Side-chain replacements in a nanobody against UPF0235 protein E6J72_11865

The target is UPF0235 protein E6J72_11865 from a Deltaproteobacteria bacterium.

Target sequence: MTAGDVKRAVLHVRVVPRAARAALTRDQAGRWRAHVTAPPIDGAANRALVALLADRLGLPKRAFALLRGERGRDKIVAVEGASAAEIDTRLGDVVSRVDKTPRRG

Starting nanobody, numbered sequentially: QVQLVESGGGLVQAGGSLRLSCAASRSTVSFFLMGWYRQAPGKQRELVADITDDGRTIYADSVKGRFTIARDNAKNTAYLQMNSLKPEDTAVYYCNAHLWPTNNKGLWGQGTQVTVSS

Structure prediction before any mutation:
């Protein structure tokens, strides 16, 4: 077992609260936007973000940790169980602009 | 037991540069995430930049293009290169680091003052 077997990644996500439905999109700058139905109350929006990511990535909620952005819309989330390339692939189908080359991992 | 030691702060003219360093006191600990926050008088502490152990970086909008974070995993040290400094960058800069899993408090440095004069 080597350290290369452990998959970890960090996501920078802007939260859009009170959305009509949960969704993940990319903006024009290539940043992730997490649309959550929860109100813009710190705990509610943060829990909704983790639930959305867990659902879309097929990982348990405990695999996600909010590292930055307890206040405000910009969040940094640590993910255990997926590499950055896997995350980009699984989530990138929604609004992937010119990232046409899928990574092998 | 493990302490983060910041260095590199100081007084600099607007438009100038500084390089901050944050080193762990013991190299046997491997941090998943290292980064920098800053706090100016009367303001809330805000994230400046983060870097993971595999090199992914995240920056606050206010510093993108001007600041660069890097790390040396062998030395368990993070660096913040701050270019094109502005008076609004004046703040105490704090190093923060997390072990995996990150349900934790993280470790904080004592802070280093950066003052940018006009």
């Amino acid at each position: 077992m080597t350290a290369g077997d452990v998959k970890r990644a960090v996501l920078h996500v802007r939260v859009v609260p009170r959305a009509a439905r949960a969704a993940l999109t990319r903006d024009q700058a290539g940043r992730w936007r997490a649309h959550v139905t929860a109100p813009p109350i710190d705990g509610a929006a943060n829990r909704a973000l983790v639930a959305l990511l867990a659902d879309r990535l097929g990982l348990p909620k405990r695999a996600f940790a909010l590292l930055r952005g307890e206040r405000g819309r910009d969040k940094i989330v640590a993910v255990e169980g997926a590499s950055a390339a896997e995350i980009d692939t699984r989530l990138g189908d929604v609004v992937s602009r010119v990232d046409k080359t899928p990574r092998r991992g | 037991q493990v302490q983060l030691v910041e260095s590199g702060g100081g007084l600099v003219q607007a438009g100038g540069s500084l390089r901050l360093s944050c080193a762990a006191s013991r190299s046997t600990v491997s941090f998943f995430l290292m980064g920098w926050y800053r706090q100016a008088p009367g303001k809330q502490r805000e994230l400046v930049a983060d870097i993971t152990d595999d090199g992914r970086t995240i920056y606050a909008d206010s510093v993108k293009g001007r600041f660069t974070i890097a790390r040396d995993n062998a030395k368990n040290t993070a660096y913040l290169q701050m270019n094109s400094l502005k008076p609004e960058d004046t703040a105490v800069y704090y190093c923060n680091a997390h072990l995996w899993p990150t349900n934790n408090k993280g470790l904080w440095g004592q802070g280093t003052q950066v003052t940018v004069s006009s």

All structures here are computer models, and all binding effects are predicted from them rather than measured.

With phenylalanine in place of the binder's Gly35 (CDR1) and threonine in place of Ile58 (CDR2), binding is predicted to drop. Neither the start nor this variant settles into a reliable pose, so there are no contacts to explain why.

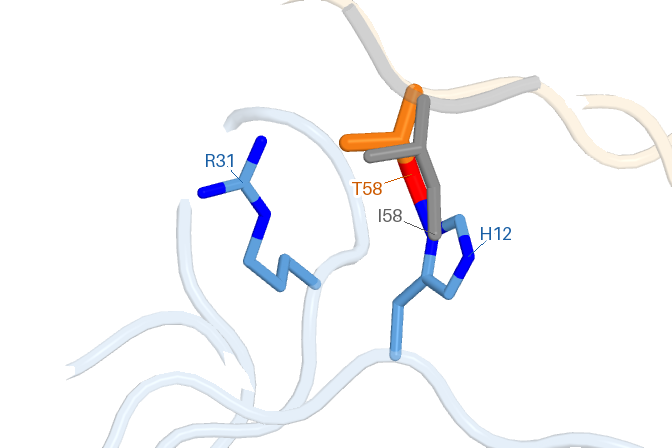
Threonine in place of Ile58 near target His12 and Arg31, with the old side chain gray, the new one orange and target residues blue. Throughout, dashed lines are the polar contacts of just the one model drawn; only those that persist from model to model count as bonds in the text.

Next come asparagine in place of Arg56 (CDR2) and valine in place of Asn96 (CDR3), and predicted binding is worse than the start's. A positive charge and a hydrogen-bonding amide are gone, but the docking remains uncertain.

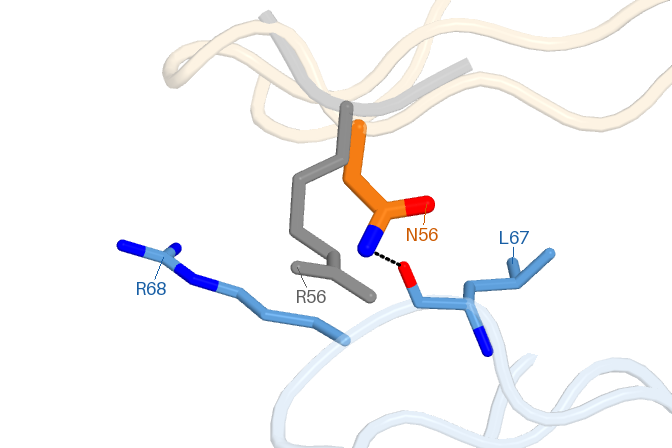
Asparagine in place of Arg56, with target Leu67 and Arg68.

A variant with lysine in place of Phe32 (CDR1) and glutamate in place of Thr102 (CDR3) is predicted to bind more weakly than the start. Both replacements add charges, with no dependable pose to show where they land.

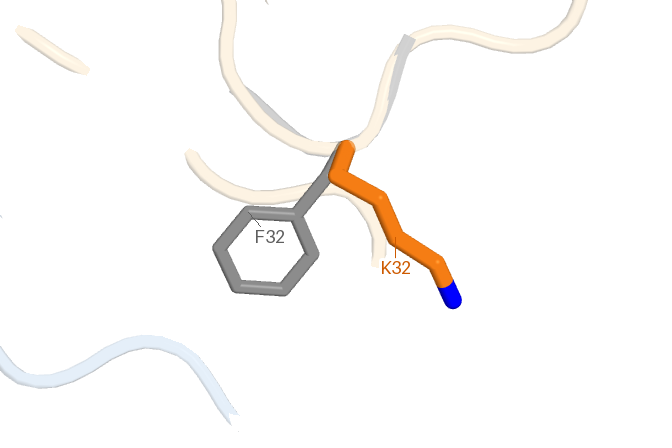
Lysine in place of Phe32, with no target residue close enough to draw.

Carrying valine in place of Leu33 (CDR1) and lysine in place of Asp50 (CDR2), the modelled complex appears less stable. One side chain shortens and the other reverses its charge, but the binder's position is still unresolved.

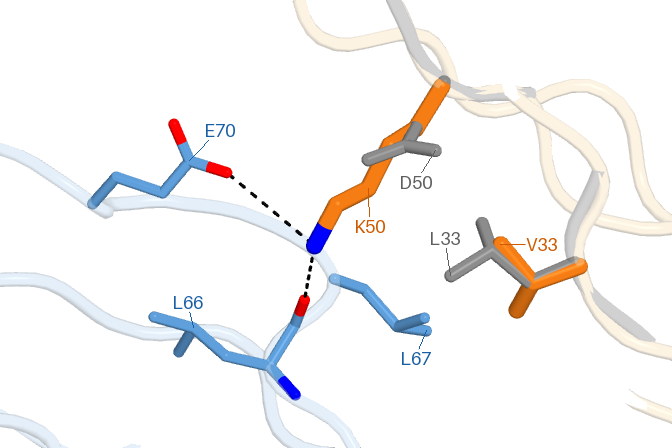
Lysine in place of Asp50 and valine in place of Leu33, with target Leu66, Leu67 and Glu70.

With tyrosine in place of Gly35 and lysine in place of Trp100 (CDR3), the predicted hold is looser than the start's. Losing tryptophan's broad ring could cost packing surface, though no trustworthy pose confirms it.

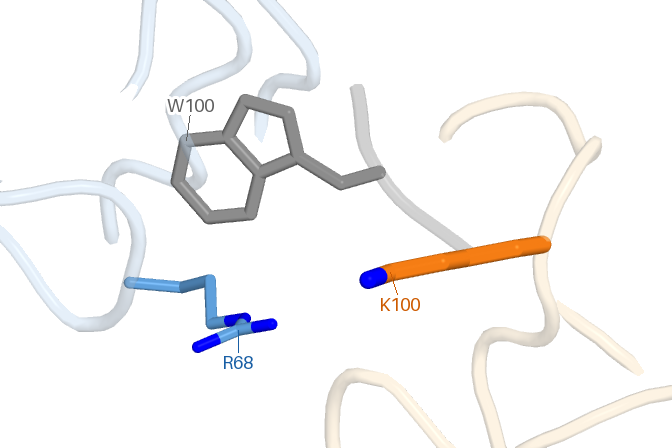
Lysine in place of Trp100, with target Arg68.

Given arginine in place of Leu33 and serine in place of both Asp54 and Arg56, expected binding falls. This makes CDR1 more polar and strips two charges from CDR2, again without defining an interface.

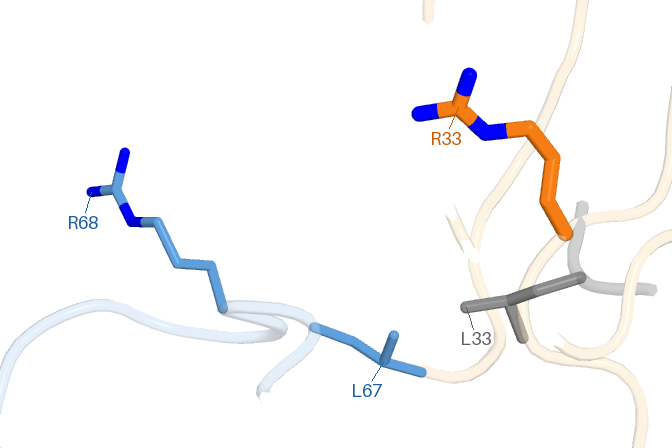
Arginine in place of Leu33, with target Leu67 and Arg68.

A CDR2 variant has proline in place of Asp50, threonine in place of Arg56 and valine in place of Ile58, and its computed binding is worse. Its pose is uncertain too, so the start remains the best design so far.

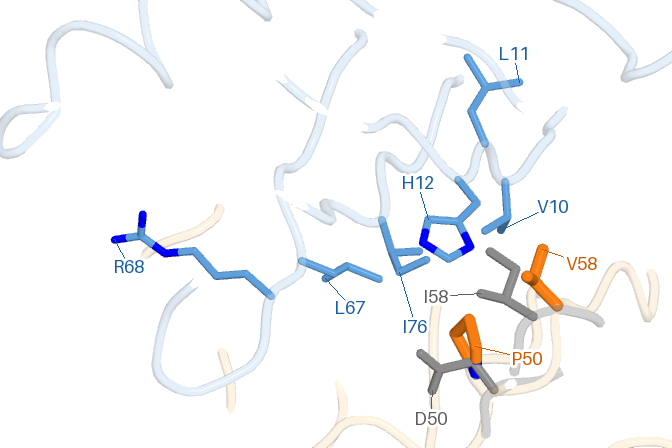
Valine in place of Ile58 and proline in place of Asp50, with target residues including His12, Arg68 and Ile76.

With tyrosine in place of His98 and proline in place of Thr102, both in CDR3, binding is expected to be stronger. A credible pose now appears. Tyr98 packs against the target's Leu67 and hydrogen-bonds to its backbone, while Pro102 rests on target Leu67 and Ala78. Both rings plausibly suit this nonpolar patch of strand, and proline may also stiffen the loop. The credit cannot be divided, and both replacements carry forward.

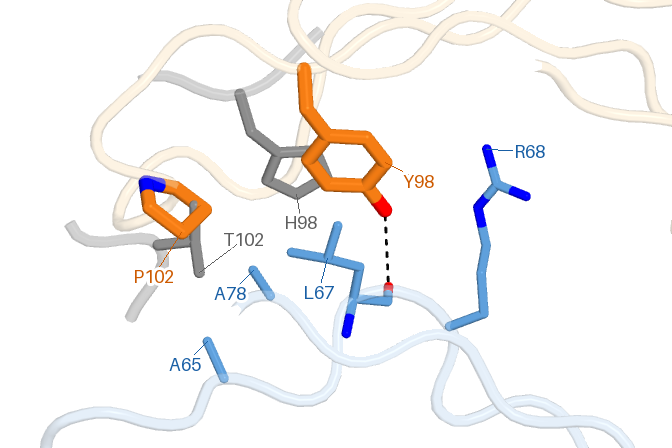
Proline in place of Thr102 and tyrosine in place of His98, with target Ala65, Leu67, Arg68 and Ala78.

Carrying phenylalanine in place of Asp50, lysine in place of Arg56 and asparagine in place of Ile58, the modelled complex appears far less stable than the best design so far. Beforehand, Asp50 hydrogen-bonds to target His12 and forms a salt bridge with Arg68, Arg56 pairs with target Asp88, and Ile58 leans on His12. The variant has no reliable pose. Phenylalanine can make neither of the aspartate's polar bonds, which may be part of the cost.

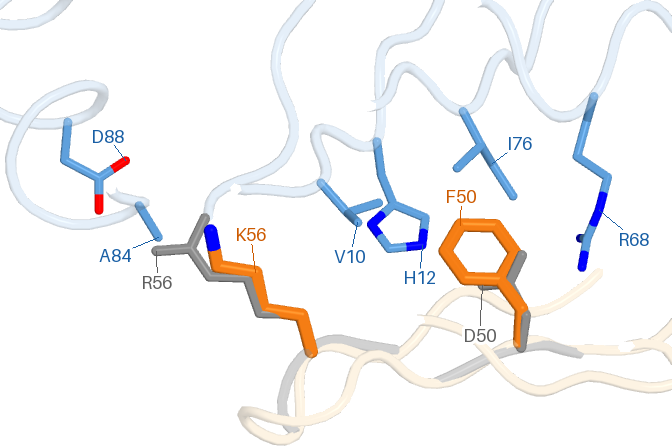
Phenylalanine in place of Asp50 and lysine in place of Arg56, overlaid on the earlier pose, with target residues including His12, Arg68 and Asp88.

With aspartate in place of Ile58 and glycine in place of Lys105 (CDR3), the predicted hold is firmer. Asp58 still lies against target His12, and Gly105 just grazes target Leu67, where the lysine had no lasting contact. The binder's Leu33 gains packing on Val10 and its Asp50 on His12, but Asp50 loses the Arg68 salt bridge and Trp100 leaves Val79. These mixed contacts don't explain the gain, although a more negative binder might suit an arginine-rich target. This becomes the best design so far.

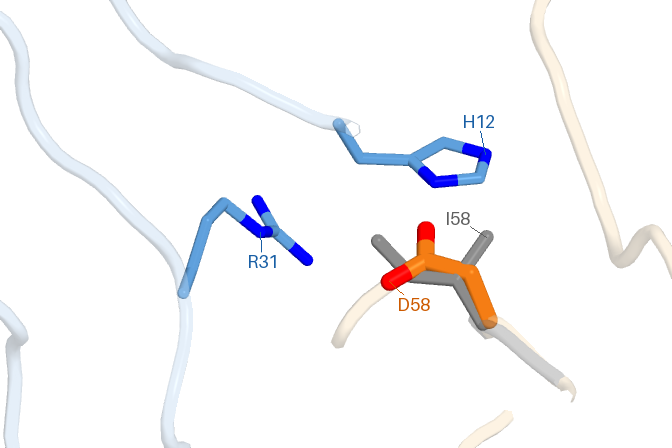
Aspartate in place of Ile58, with target His12 and Arg31.

Given isoleucine in place of Asp58, histidine in place of Tyr98 and threonine in place of Pro102, binding is predicted to drop. These three reversions dock differently. Ile58 moves from target His12 to Leu67, while positions 98 and 102 both leave Leu67, with His98 settling on Val10 and Thr102 only brushing His12. That fits the idea that tyrosine and proline help anchor CDR3.

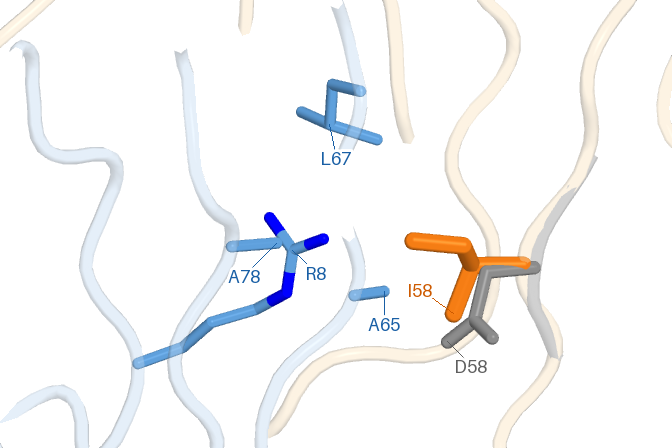
Isoleucine in place of Asp58, with target Arg8, Ala65, Leu67 and Ala78.

The next variant has threonine in place of Asp50, asparagine in place of Asp58 and phenylalanine in place of Tyr98, and its computed binding is far worse. No convincing pose survives. Both aspartates had touched target His12, Asp50 with a hydrogen bond, and Tyr98 had bonded to the Leu67 backbone. Losing two charges or the tyrosine's hydroxyl could each matter.

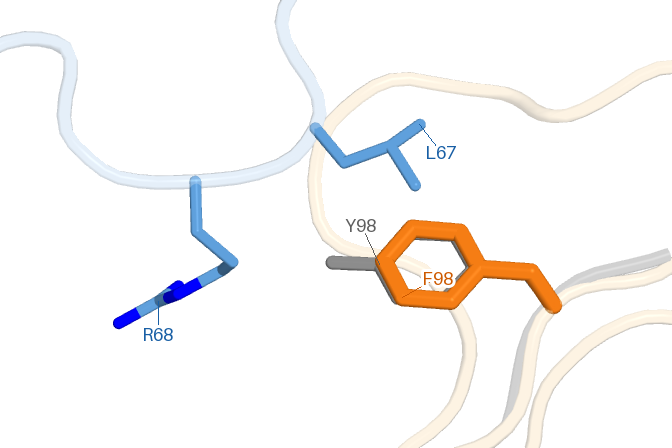
Phenylalanine in place of Tyr98, overlaid on the earlier pose, with target Leu67 and Arg68.

With arginine in place of Ser30 (CDR1) and isoleucine in place of Thr52 (CDR2), binding is expected to be much weaker. Ser30 had no persistent contact, Thr52 sat against target Val10, and now the docking is uncertain. Isoleucine seems a reasonable partner for valine, so the old contacts don't explain the loss.

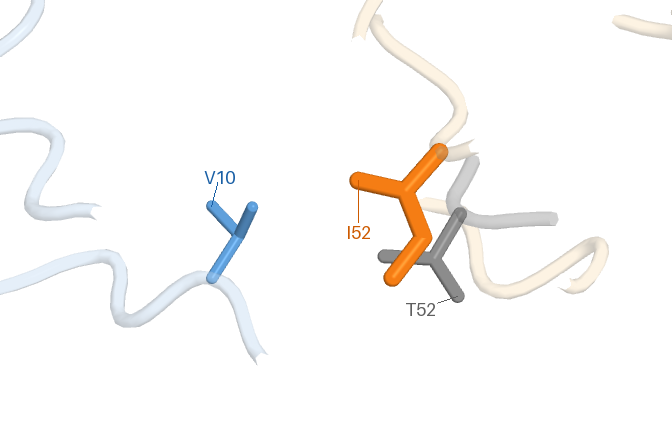
Isoleucine in place of Thr52, with target Val10.

Carrying isoleucine in place of Asp58, valine in place of Pro102 and serine in place of Asn103, the modelled complex appears less stable. The binder reorients, taking Ile58 from target His12 to Leu67 and position 102 from Leu67 to Val10. Position 103 makes no lasting contact either way. Valine is nonpolar too, which hints that proline's shape or rigidity matters.

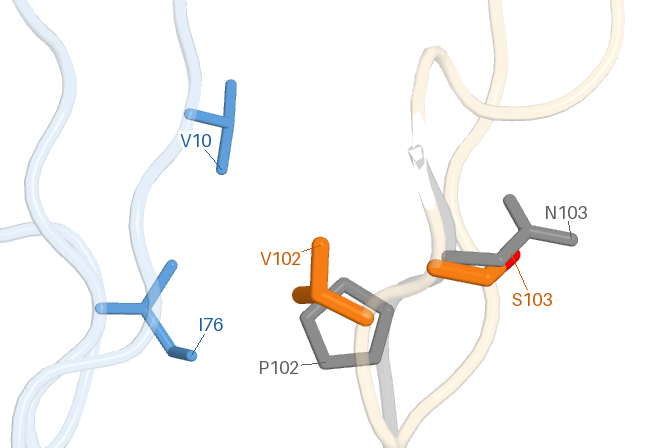
Valine in place of Pro102 and serine in place of Asn103, with target Val10 and Ile76.

With isoleucine in place of both Thr52 and Asp58, and arginine in place of Leu99 (CDR3), the predicted hold is firmer. The pose shifts. Ile52 keeps the contact with target Val10, and Ile58 reaches Ile76 as well as His12. The binder's Leu33 trades Val10 for Leu67, Arg68 and Ile76, while Asp50 leaves His12. Position 99 has no stable contact before or after. Broader nonpolar packing is a plausible cause, and all three replacements carry forward. Both isoleucines appeared in losing variants, so their companions seem to matter.

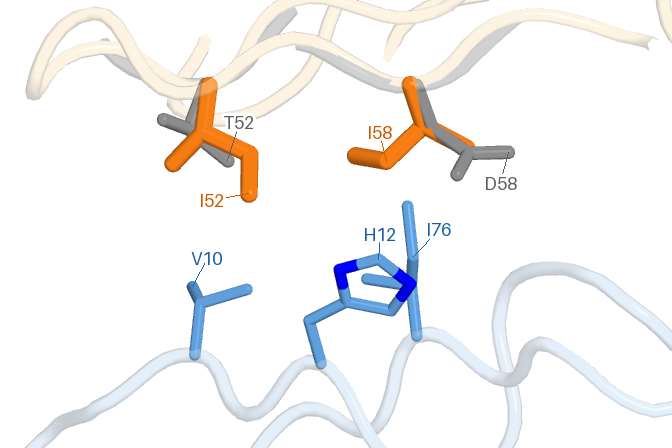
Isoleucine in place of Asp58 and Thr52, with target Val10, His12 and Ile76.

Given proline in place of Asp50, leucine in place of Asn96 and glycine in place of Pro102, expected binding falls sharply. In the best design so far, Asp50 packs on target Arg68 and Ile76 and again forms the Arg68 salt bridge. Asn96 hydrogen-bonds to Arg68 through both side chain and backbone, and Pro102 covers Leu67. The variant loses any clear pose, perhaps because the arginine loses two polar side-chain partners while glycine loosens CDR3.

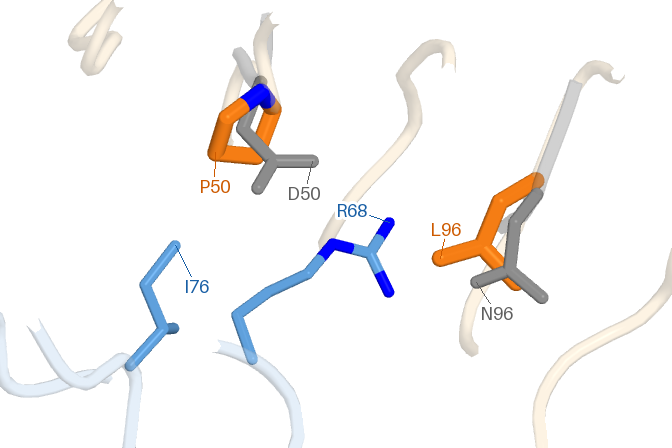
Proline in place of Asp50 and leucine in place of Asn96, overlaid on the earlier pose, with target Arg68 and Ile76.

A variant with asparagine in place of Ser30 and histidine in place of Tyr98 has far worse predicted binding. Position 30 stays without a steady partner, but the pose changes and position 98 moves from target Leu67 to Val10. Histidine did the same earlier, so its smaller, more polar ring is the likelier cause, though it is not tested alone.

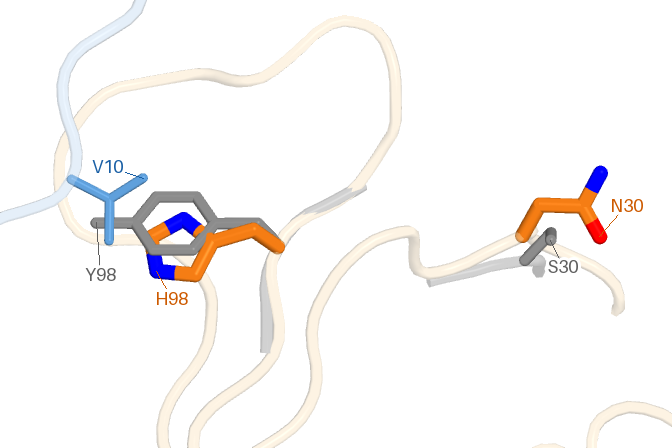
Histidine in place of Tyr98 and asparagine in place of Ser30, with target Val10.

The best design overall differs from the start by Ile52, Tyr98, Arg99, Pro102 and Gly105. It is predicted to bind far better than the start, with moderate confidence in its interface.

Final sequence: QVQLVESGGGLVQAGGSLRLSCAASRSTVSFFLMGWYRQAPGKQRELVADIIDDGRTIYADSVKGRFTIARDNAKNTAYLQMNSLKPEDTAVYYCNAYRWPPNNGGLWGQGTQVTVSS

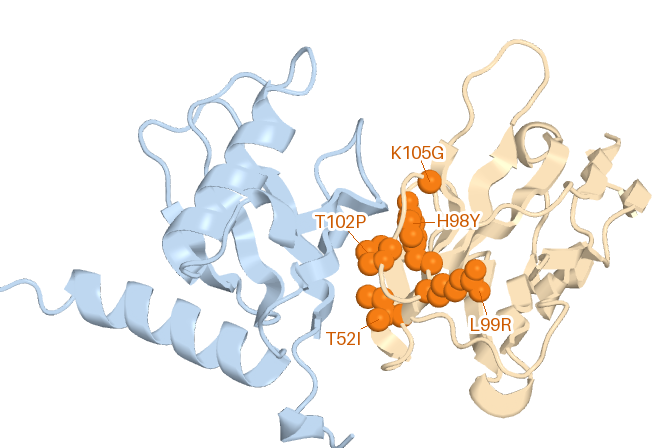
The final complex, with the target pale blue, the binder pale orange and side chains that differ from the start as orange spheres.

The predictions favor nonpolar cover for the target's exposed strands. Target Leu67 takes the binder's Tyr98 and Pro102, helped by Phe32 and Leu33. Target Val10 takes Phe32 and Ile52, with Arg56 hydrogen-bonding to its backbone. Ile58 spans target His12 and Ile76, although aspartate also serves there in an earlier pose. Trp100 lays its large ring across target Arg8, Ala9, Ala78 and Glu80.

They also favor polar partners for target Arg68: an acid at binder position 50 and an amide at 96, with Leu33 and framework Tyr37 packed alongside. The changes to avoid are removing those partners, putting histidine at 98, giving up proline at 102, and placing charges at 32, 33 or 100. Every variant combines replacements, so these remain inferred preferences for any single position.